A glutamate on a strand, sharing its site with several phenylalanines, was a distinctive feature of this target, an arthropod glyoxalase/fosfomycin resistance/dioxygenase domain-containing protein. The binder was a nanobody, numbered here sequentially along its chain rather than by an antibody scheme. All structures and binding effects below were computed, and none was measured.

Target sequence: MSGGLSDQEAAKCCSEPDPATRDFIMQQTMYRIKDPKASLDFYTRVLGMRLLQKLDFPEMKFSLYFMGFEESVPETGSREERARWAFSRKATIELTQ

Starting nanobody: QVQLVESGGGLVQPGRSLRLSCAASGYTDDIYIMAWYRQAPGKQRELVASITRFGTTGYADSVKGRFTISRDNGKNTVYLQMNSLKPEDTAVYYCNVILFDYWGQGTQVTVSS

Co-folded model of the target and the binder:
Amino acid sequence: MSGGLSDQEAAKCCSEPDPATRDFIMQQTMYRIKDPKASLDFYTRVLGMRLLQKLDFPEMKFSLYFMGFEESVPETGSREERARWAFSRKATIELTQ
Amino acid sequence: QVQLVESGGGLVQPGRSLRLSCAASGYTDDIYIMAWYRQAPGKQRELVASITRFGTTGYADSVKGRFTISRDNGKNTVYLQMNSLKPEDTAVYYCNVILFDYWGQGTQVTVSS
């Protein structure tokens, strides 16, 4: 198998952002995880993230852990308000067990 | 505020299929996890299927393998494909946005000979 583009070819394929999308960001991605204890330790201790929100679906046997780089997590407000806050954060990761 | 409108219910014979739709409008920033619930006469409402923004699905054991939940590209419409329908699937089916108290009016599904 041949390799990918040369470095120079790759650079030539890149353009300045269109004004309509210049301010777009990567808002969220998802990883499936097997061991939430190990993953939470890694993402918080090693990567410096915080757990923004945890959602459990015991009837469906999965859980969601929302991670992100926030200086603090709101301590007050309803569960709905915290979820809405977490869902609107930028550059977050959904860890799915 | 989110408005949810279910459609696609009806009367069908056992073994047949139906496809339910739920269109969401209004304040759609709250829409992360969508679910279908159902309520049969005299019974409590039960969770049937759920789907997250990234397409992770969950199913109640009673429908697993027969029902499929999906979302379209707009992420404001969710579907429930119901195959191999049985009389015990007879219920009003409701669409819901998980974590928030947004419910549709429901759509009746009746499975009988």
């Amino acid at each position: 198998m041949s390799g990918g583009l040369s470095d120079q070819e790759a650079a030539k394929c890149c353009s300045e952002p269109d004004p309509a999308t210049r301010d777009f960001i990567m808002q969220q991605t998802m990883y499936r995880i097997k061991d939430p204890k190990a993953s939470l330790d890694f993402y918080t201790r090693v990567l410096g993230m915080r757990l923004l929100q945890k959602l459990d679906f015991p009837e469906m046997k999965f859980s969601l852990y929302f991670m992100g780089f926030e200086e603090s997590v709101p301590e007050t407000g309803s569960r709905e308000e915290r979820a809405r806050w977490a869902f609107s954060r930028k550059a977050t990761i959904e860890l799915t067990q | 505020q989110v408005q949810l409108v279910e459609s696609g219910g009806g009367l069908v014979q056992p073994g047949r299929s139906l496809r339910l739709s739920c269109a969401a409008s209004g304040y759609t920033d709250d829409i992360y996890i969508m679910a279908w619930y159902r309520q049969a006469p005299g019974k409590q409402r039960e969770l049937v299927a759920s789907i997250t923004r990234f397409g992770t699905t969950g199913y109640a054991d009673s429908v697993k393998g027969r029902f499929t939940i999906s979302r379209d590209n707009g992420k404001n419409t969710v579907y429930l494909q119901m195959n191999s329908l049985k009389p015990e699937d007879t219920a009003v089916y409701y669409c819901n946005v998980i974590l928030f108290d947004y419910w549709g009016q429901g759509t009746q599904v009746t499975v009988s000979s």

Each mutant was built on the incumbent, the best design up to that point, and compared with it.

## Mutant 1

Leu99 to Ile, in CDR3, probably left the binder holding the target about as tightly, by prediction. Leucine had rested against the target's Leu55, Arg79 and Phe87. Its isomer kept only Leu55, while binder Thr52 picked up target Leu64. The starting design remained the incumbent.

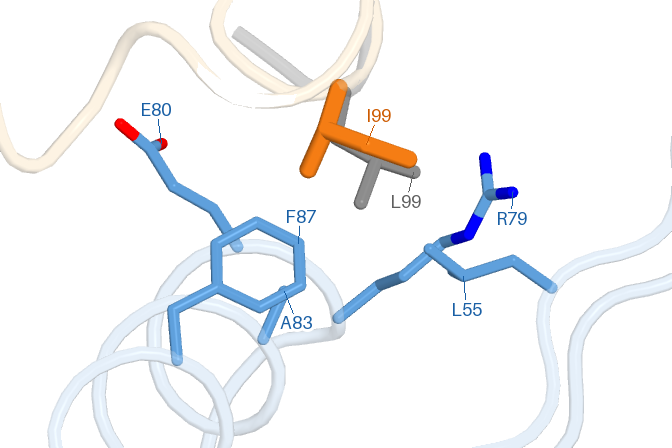
Leu99 to Ile near target Leu55, Arg79 and Phe87, with the old side chain gray, the new one orange and target residues blue. Dashes in these pictures mark polar contacts in a single prediction; only those that persist from model to model count as bonds in the text.

## Mutant 2

All told, the variant with Asp30 to Trp in CDR1 and Phe54 to Tyr in CDR2 was predicted to bind more weakly. Asp30 had formed a salt bridge with target Arg84, and Phe54 had lain along target Gln28, Thr29 and Met30. The mutant could not be placed reliably. Losing the charge pair or adding a hydroxyl to the ring might have been responsible, and neither mutation was kept.

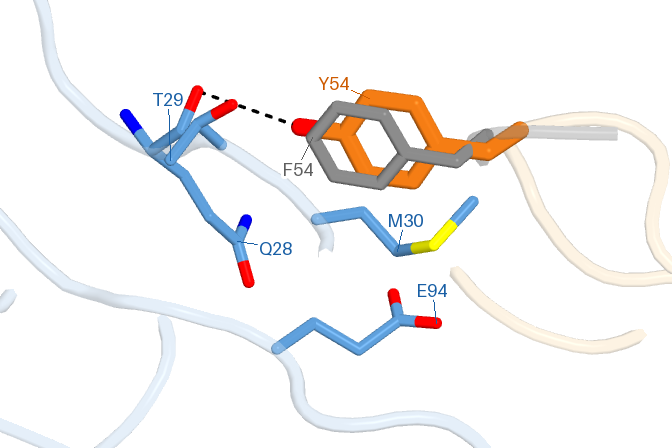
Phe54 to Tyr beside target Gln28, Thr29, Met30 and Glu94.

## Mutant 3

Our model estimated that Asp29 to Tyr, Leu99 to Ile and Phe100 to Met together boosted binding. In CDR1, Asp29 had lacked a stable partner, whereas tyrosine reached target Gln27 and Ser88. In CDR3, Ile99 met target Leu55, Phe57, Arg79 and Ala83. Flexible Met100 kept the phenylalanine's contacts with target Glu80 and Arg84 and added Ala83 and Phe87. Binder Tyr27 also settled against Arg84. Broader coverage of the helical surface plausibly helped, and all three mutations entered the incumbent.

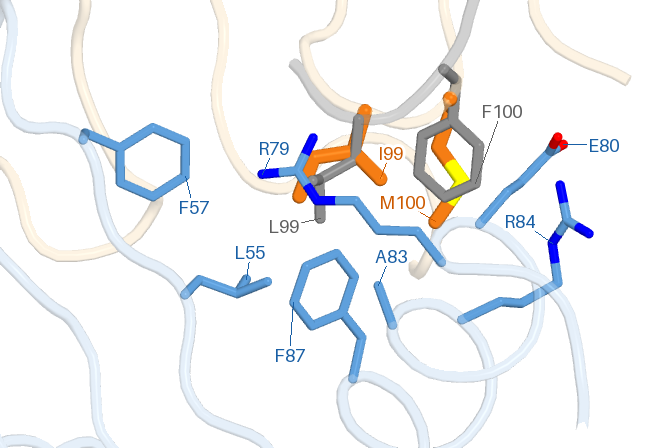
Leu99 to Ile and Phe100 to Met among target Leu55, Phe57, Arg79, Glu80, Ala83, Arg84 and Phe87.

## Mutant 4

Tyr27 to Phe, Thr52 to Leu and Phe54 to Tyr probably left the modelled binder attached far less tightly. The original residues had touched target Arg84, Phe62 and the strand around Thr29, respectively. No dependable pose emerged, and the mutant was dropped. Tyr54 had now appeared in two weaker designs, though never alone.

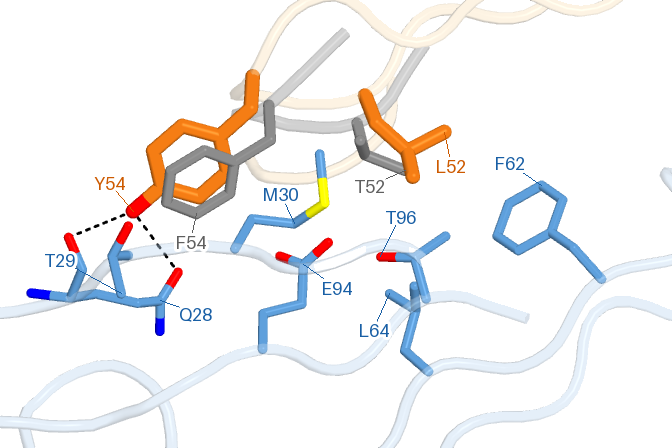
Phe54 to Tyr and Thr52 to Leu near target Gln28, Thr29, Met30, Phe62 and Leu64.

## Mutant 5

All told, the Tyr29 to Arg variant was expected to bind more weakly. The ring had leaned on target Gln27 and Ser88, but arginine found no lasting partner, and binder Tyr27 lost target Arg84. This suggested that a broad ring suited the spot better than a flexible cation. Tyr29 stayed.

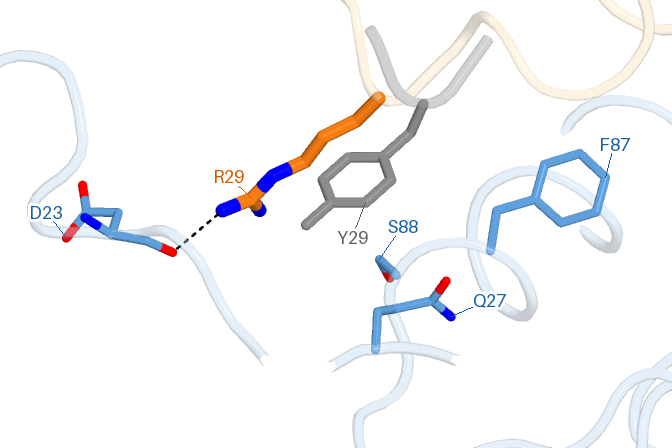
Tyr29 to Arg near target Gln27, Phe87 and Ser88.

## Mutant 6

Our model estimated that Tyr27 to Asp, in CDR1, strengthened binding. Tyrosine had simply lain against target Arg84, whereas aspartate formed a salt bridge with it. Binder Arg53 also gained hydrogen bonds to target Gln27 and Gln28. Matching the arginine's charge was a likely reason for the gain, and Asp27 joined the incumbent.

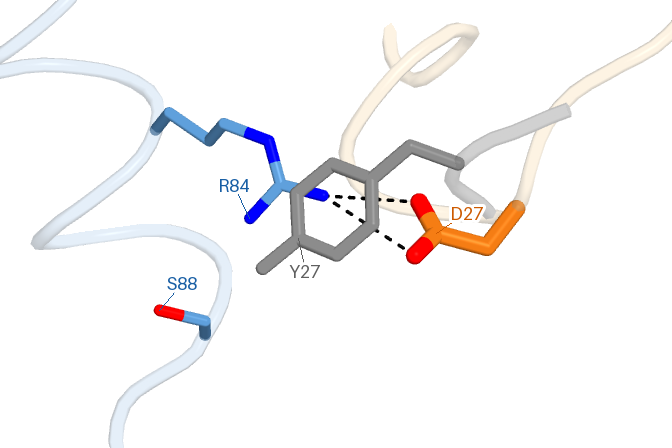
Tyr27 to Asp beside target Arg84 and Ser88.

## Mutant 7

Asp30 to Arg, Ile98 to Val and Ile99 to Leu probably loosened the predicted hold greatly. Asp30 had paired with target Arg84, Ile98 had touched Phe57, and Ile99 had fitted against Leu55, Arg79, Glu80 and Ala83. The mutant's placement was uncertain. Charge repulsion from Arg84 seemed the likeliest cause, though it was not isolated. The incumbent stood.

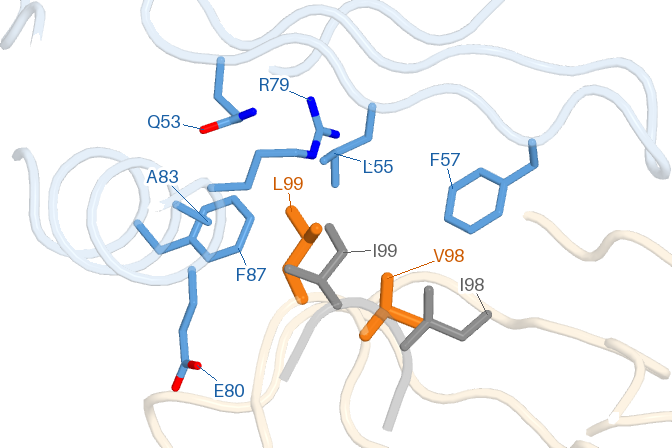
Ile99 to Leu and Ile98 to Val near target Leu55, Phe57, Arg79, Glu80 and Ala83.

## Mutant 8

All told, the variant with Tyr29 to Arg and Tyr32 to Trp, both in CDR1, was computed to bind far more weakly. Tyr32 had hydrogen-bonded to target Gln28 and Glu94 while nestling against Phe66 and Phe87. Tryptophan, perhaps too bulky, lost those bonds and lay against helical Ala83, Arg84 and Phe87. Arg29 again went unpartnered, and binder Thr52 and Thr56 lost target Phe62. Both mutations were discarded.

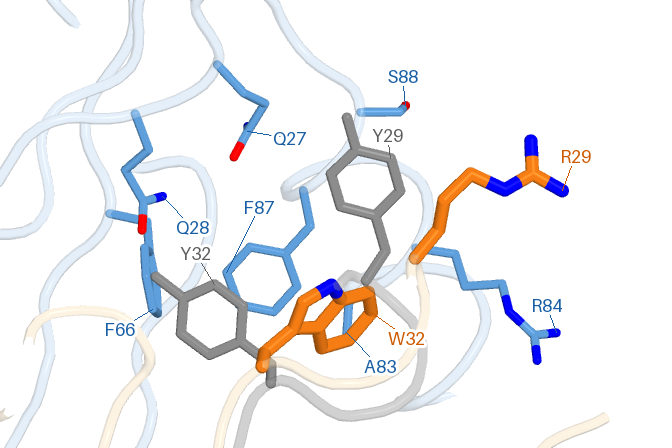
Tyr32 to Trp and Tyr29 to Arg near target Gln27, Gln28, Phe66, Arg84 and Phe87.

## Mutant 9

Our model estimated that Tyr29 to Ser, Tyr32 to Lys and Met100 to Lys sharply diminished binding. All three original residues had touched target Phe87, and no trustworthy complex was obtained without them. Polar and charged replacements presumably covered that ring poorly. None was retained.

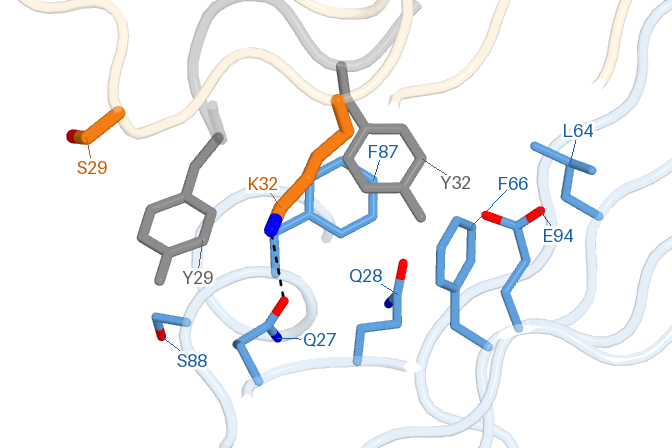
Tyr32 to Lys and Tyr29 to Ser near target Gln28, Phe66, Phe87 and Glu94.

## Mutant 10

Tyr32 to Thr with Tyr102 to Leu probably left the binder, as modelled, gripping far less tightly. Tyr102 in CDR3 had made no persistent contact, so suspicion fell on threonine, whose hydroxyl was likely too close to the backbone to reach target Gln28 and Glu94. No reliable pose was available to check this, and the incumbent remained.

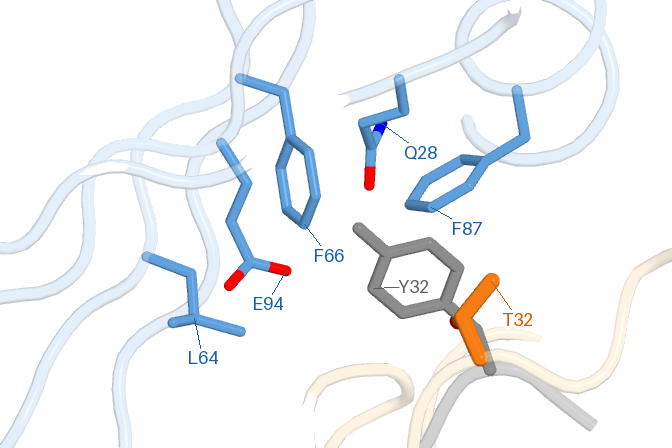
Tyr32 to Thr near target Gln28, Phe66, Phe87 and Glu94.

## Mutant 11

All told, the variant with Tyr32 to Arg, Ser50 to Arg and Ile98 to Gly was predicted to bind much more weakly. It gave up the tyrosine facing target Glu94 and the side chain touching Phe57, and put a large cation in CDR2 where serine had grazed Met60 and Phe62. With the pose unresolved, these effects could not be separated. The mutant was set aside.

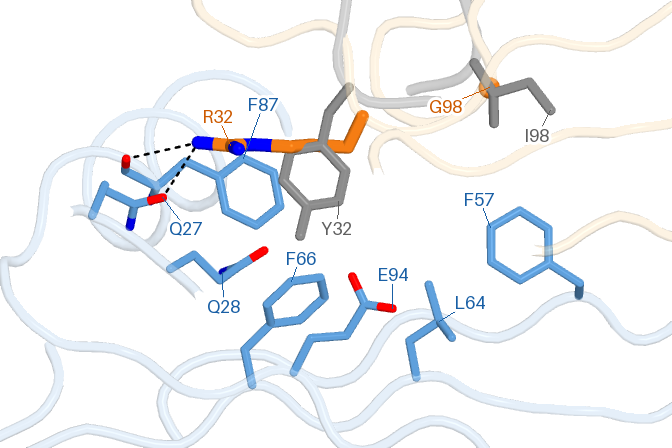
Tyr32 to Arg and Ile98 to Gly near target Gln28, Phe57, Phe66, Phe87 and Glu94.

## Mutant 12

Our model estimated that Tyr29 to Ala, Gly58 to Trp and Ile98 to Val reduced binding. Tyr29 had spanned target Gln27, Arg84, Phe87 and Ser88, while alanine only brushed Phe87. Trp58 in CDR2 and Val98 gained contact with target Met60, but binder Thr56 lost Phe62 and Thr96, and binder Arg53 lost its bond to Gln27. The losses apparently outweighed the gains, and nothing was carried forward.

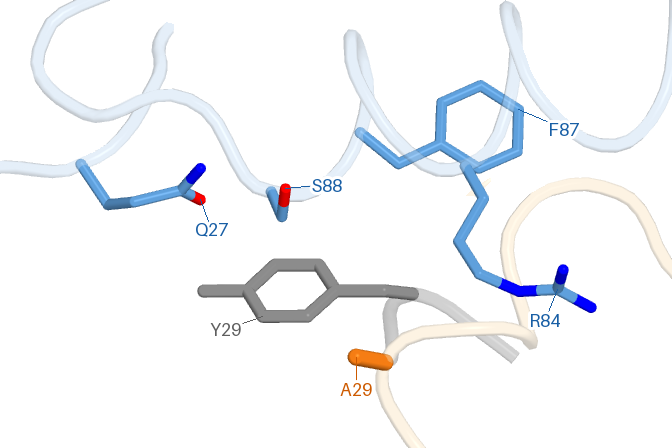
Tyr29 to Ala near target Gln27, Arg84, Phe87 and Ser88.

## Mutant 13

Thr28 to Ile, in CDR1, probably weakened the computed hold. Neither residue touched the target consistently, although binder Arg53 lost its hydrogen bond to target Gln28. The contacts did not explain how that arose. Thr28 was kept.

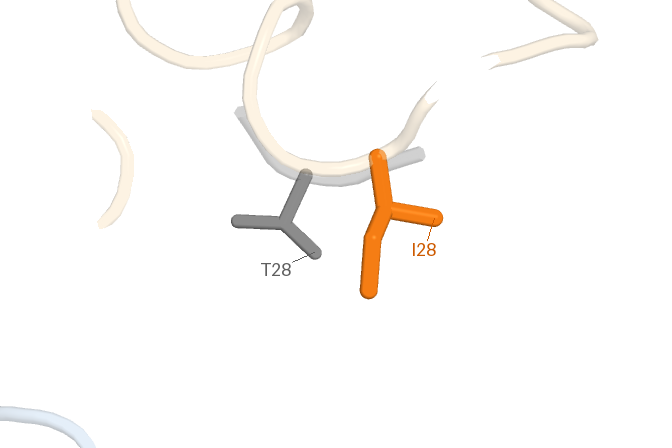
Thr28 to Ile, with no target residue close enough to be drawn.

## Mutant 14

All told, the Tyr32 to Phe variant was expected to bind far more weakly. The ring still met target Phe66 and Phe87, but the hydrogen bonds to Gln28 and Glu94 vanished, and binder Tyr29 slipped off target Gln27 and Ser88. Only a hydroxyl had been removed, which strongly suggested that it anchored the loop. Tyr32 stayed.

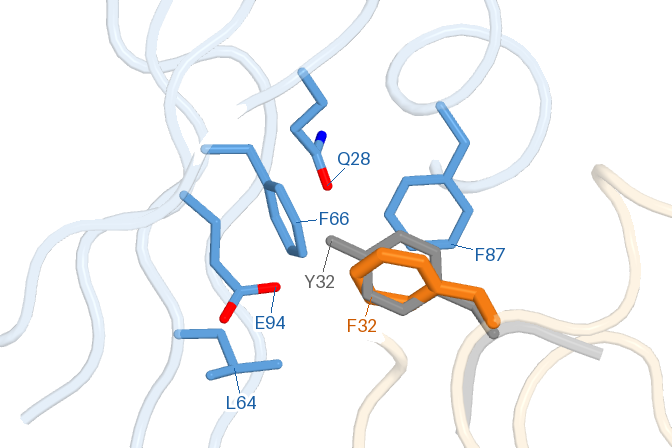
Tyr32 to Phe among target Gln28, Phe66, Phe87 and Glu94.

## Mutant 15

Our model estimated that Ser50 to Gly with Ile98 to Glu boosted binding. Glycine skimmed target Met60 and no longer Phe62, while glutamate kept the isoleucine's contact with Phe57 and extended to Met60. Binder Ile33 gained target Leu64. Target Lys61 formed a salt bridge with binder framework Asp61 and was no longer close to the like-charged binder Lys64. A small shift in seating may have improved the charge pairing, but neither mutation could be credited alone. Both entered the incumbent.

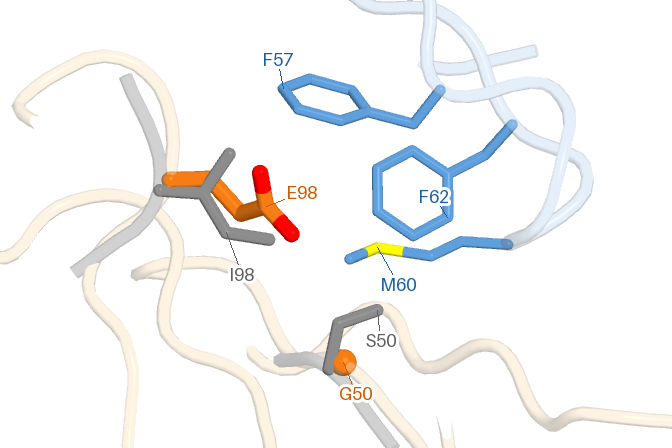
Ile98 to Glu and Ser50 to Gly near target Phe57, Met60 and Phe62.

## Mutant 16

Tyr59 to Arg, in CDR2, probably left predicted binding about as tight. Tyrosine had only grazed target Glu59 and Met60, and arginine grazed Glu59 without forming a salt bridge. The position seemed too peripheral to matter much, and the incumbent was unchanged.

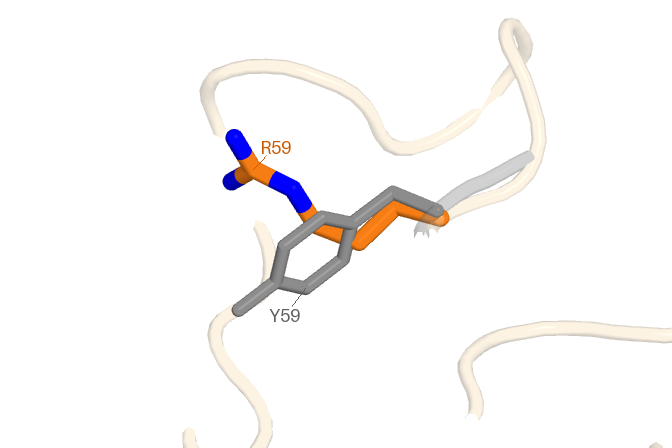
Tyr59 to Arg, with no target residue near enough to be drawn.

## Mutant 17

All told, the variant with Tyr32 to Asp and Tyr59 to Pro was modelled as binding more weakly. Aspartate kept target Phe87 but lost the hydrogen bonds and brought a negative charge near Glu94, while proline remained marginal beside target Glu59. Binder Phe54 gained Glu94 and Met100 gained Ala83, but Tyr29 lost Phe87 and Arg53 lost Gln28. The contacts left unclear why the drop was milder than with Phe32. Neither mutation was kept.

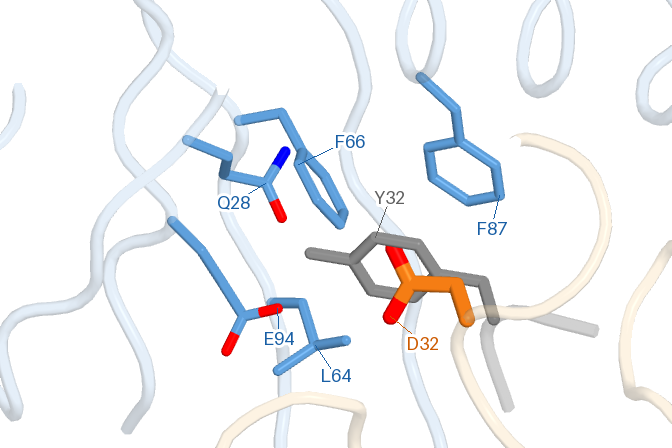
Tyr32 to Asp near target Gln28, Phe66, Phe87 and Glu94.

## The final design

Mutant 15 was the best overall, with a confidently modelled interface and far better predicted binding than the start. It carried Tyr27 to Asp, Asp29 to Tyr, Ser50 to Gly, Ile98 to Glu, Leu99 to Ile and Phe100 to Met.

Final sequence: QVQLVESGGGLVQPGRSLRLSCAASGDTYDIYIMAWYRQAPGKQRELVAGITRFGTTGYADSVKGRFTISRDNGKNTVYLQMNSLKPEDTAVYYCNVEIMDYWGQGTQVTVSS

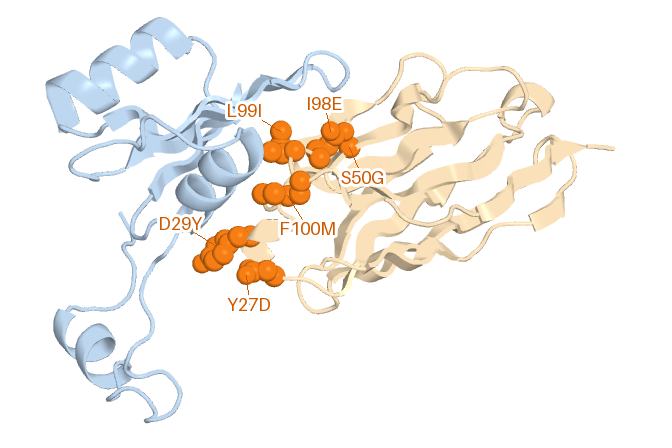
The whole final complex, with the target pale blue, the binder pale orange and side chains that differ from the start as orange spheres.

## What the target wanted

The predictions favored tyrosine at binder position 32 above all, its ring against target Phe66 and Phe87 and its hydroxyl bonding to Gln28 and Glu94. They also favored a broad ring at 29 and acidic residues at 27 and 30 near target Arg84, although only Asp30 showed that salt bridge in the final model.

In CDR3, the favored design used hydrophobic Ile99 and Met100 along the helical surface, and Glu98, accompanied by a small Gly50, against target Phe57 and Met60. Binder Thr52, Arg53, Phe54 and Thr56 supplied contacts and hydrogen bonds across the strands and adjoining loops, while binder Asp61 paired with target Lys61.

The predictions argued against replacing Tyr32, even with phenylalanine, and against Arg29 or Ile28. Losing Asp30, shrinking Tyr29 and introducing Tyr54 also looked unfavorable, but were seen only alongside other mutations.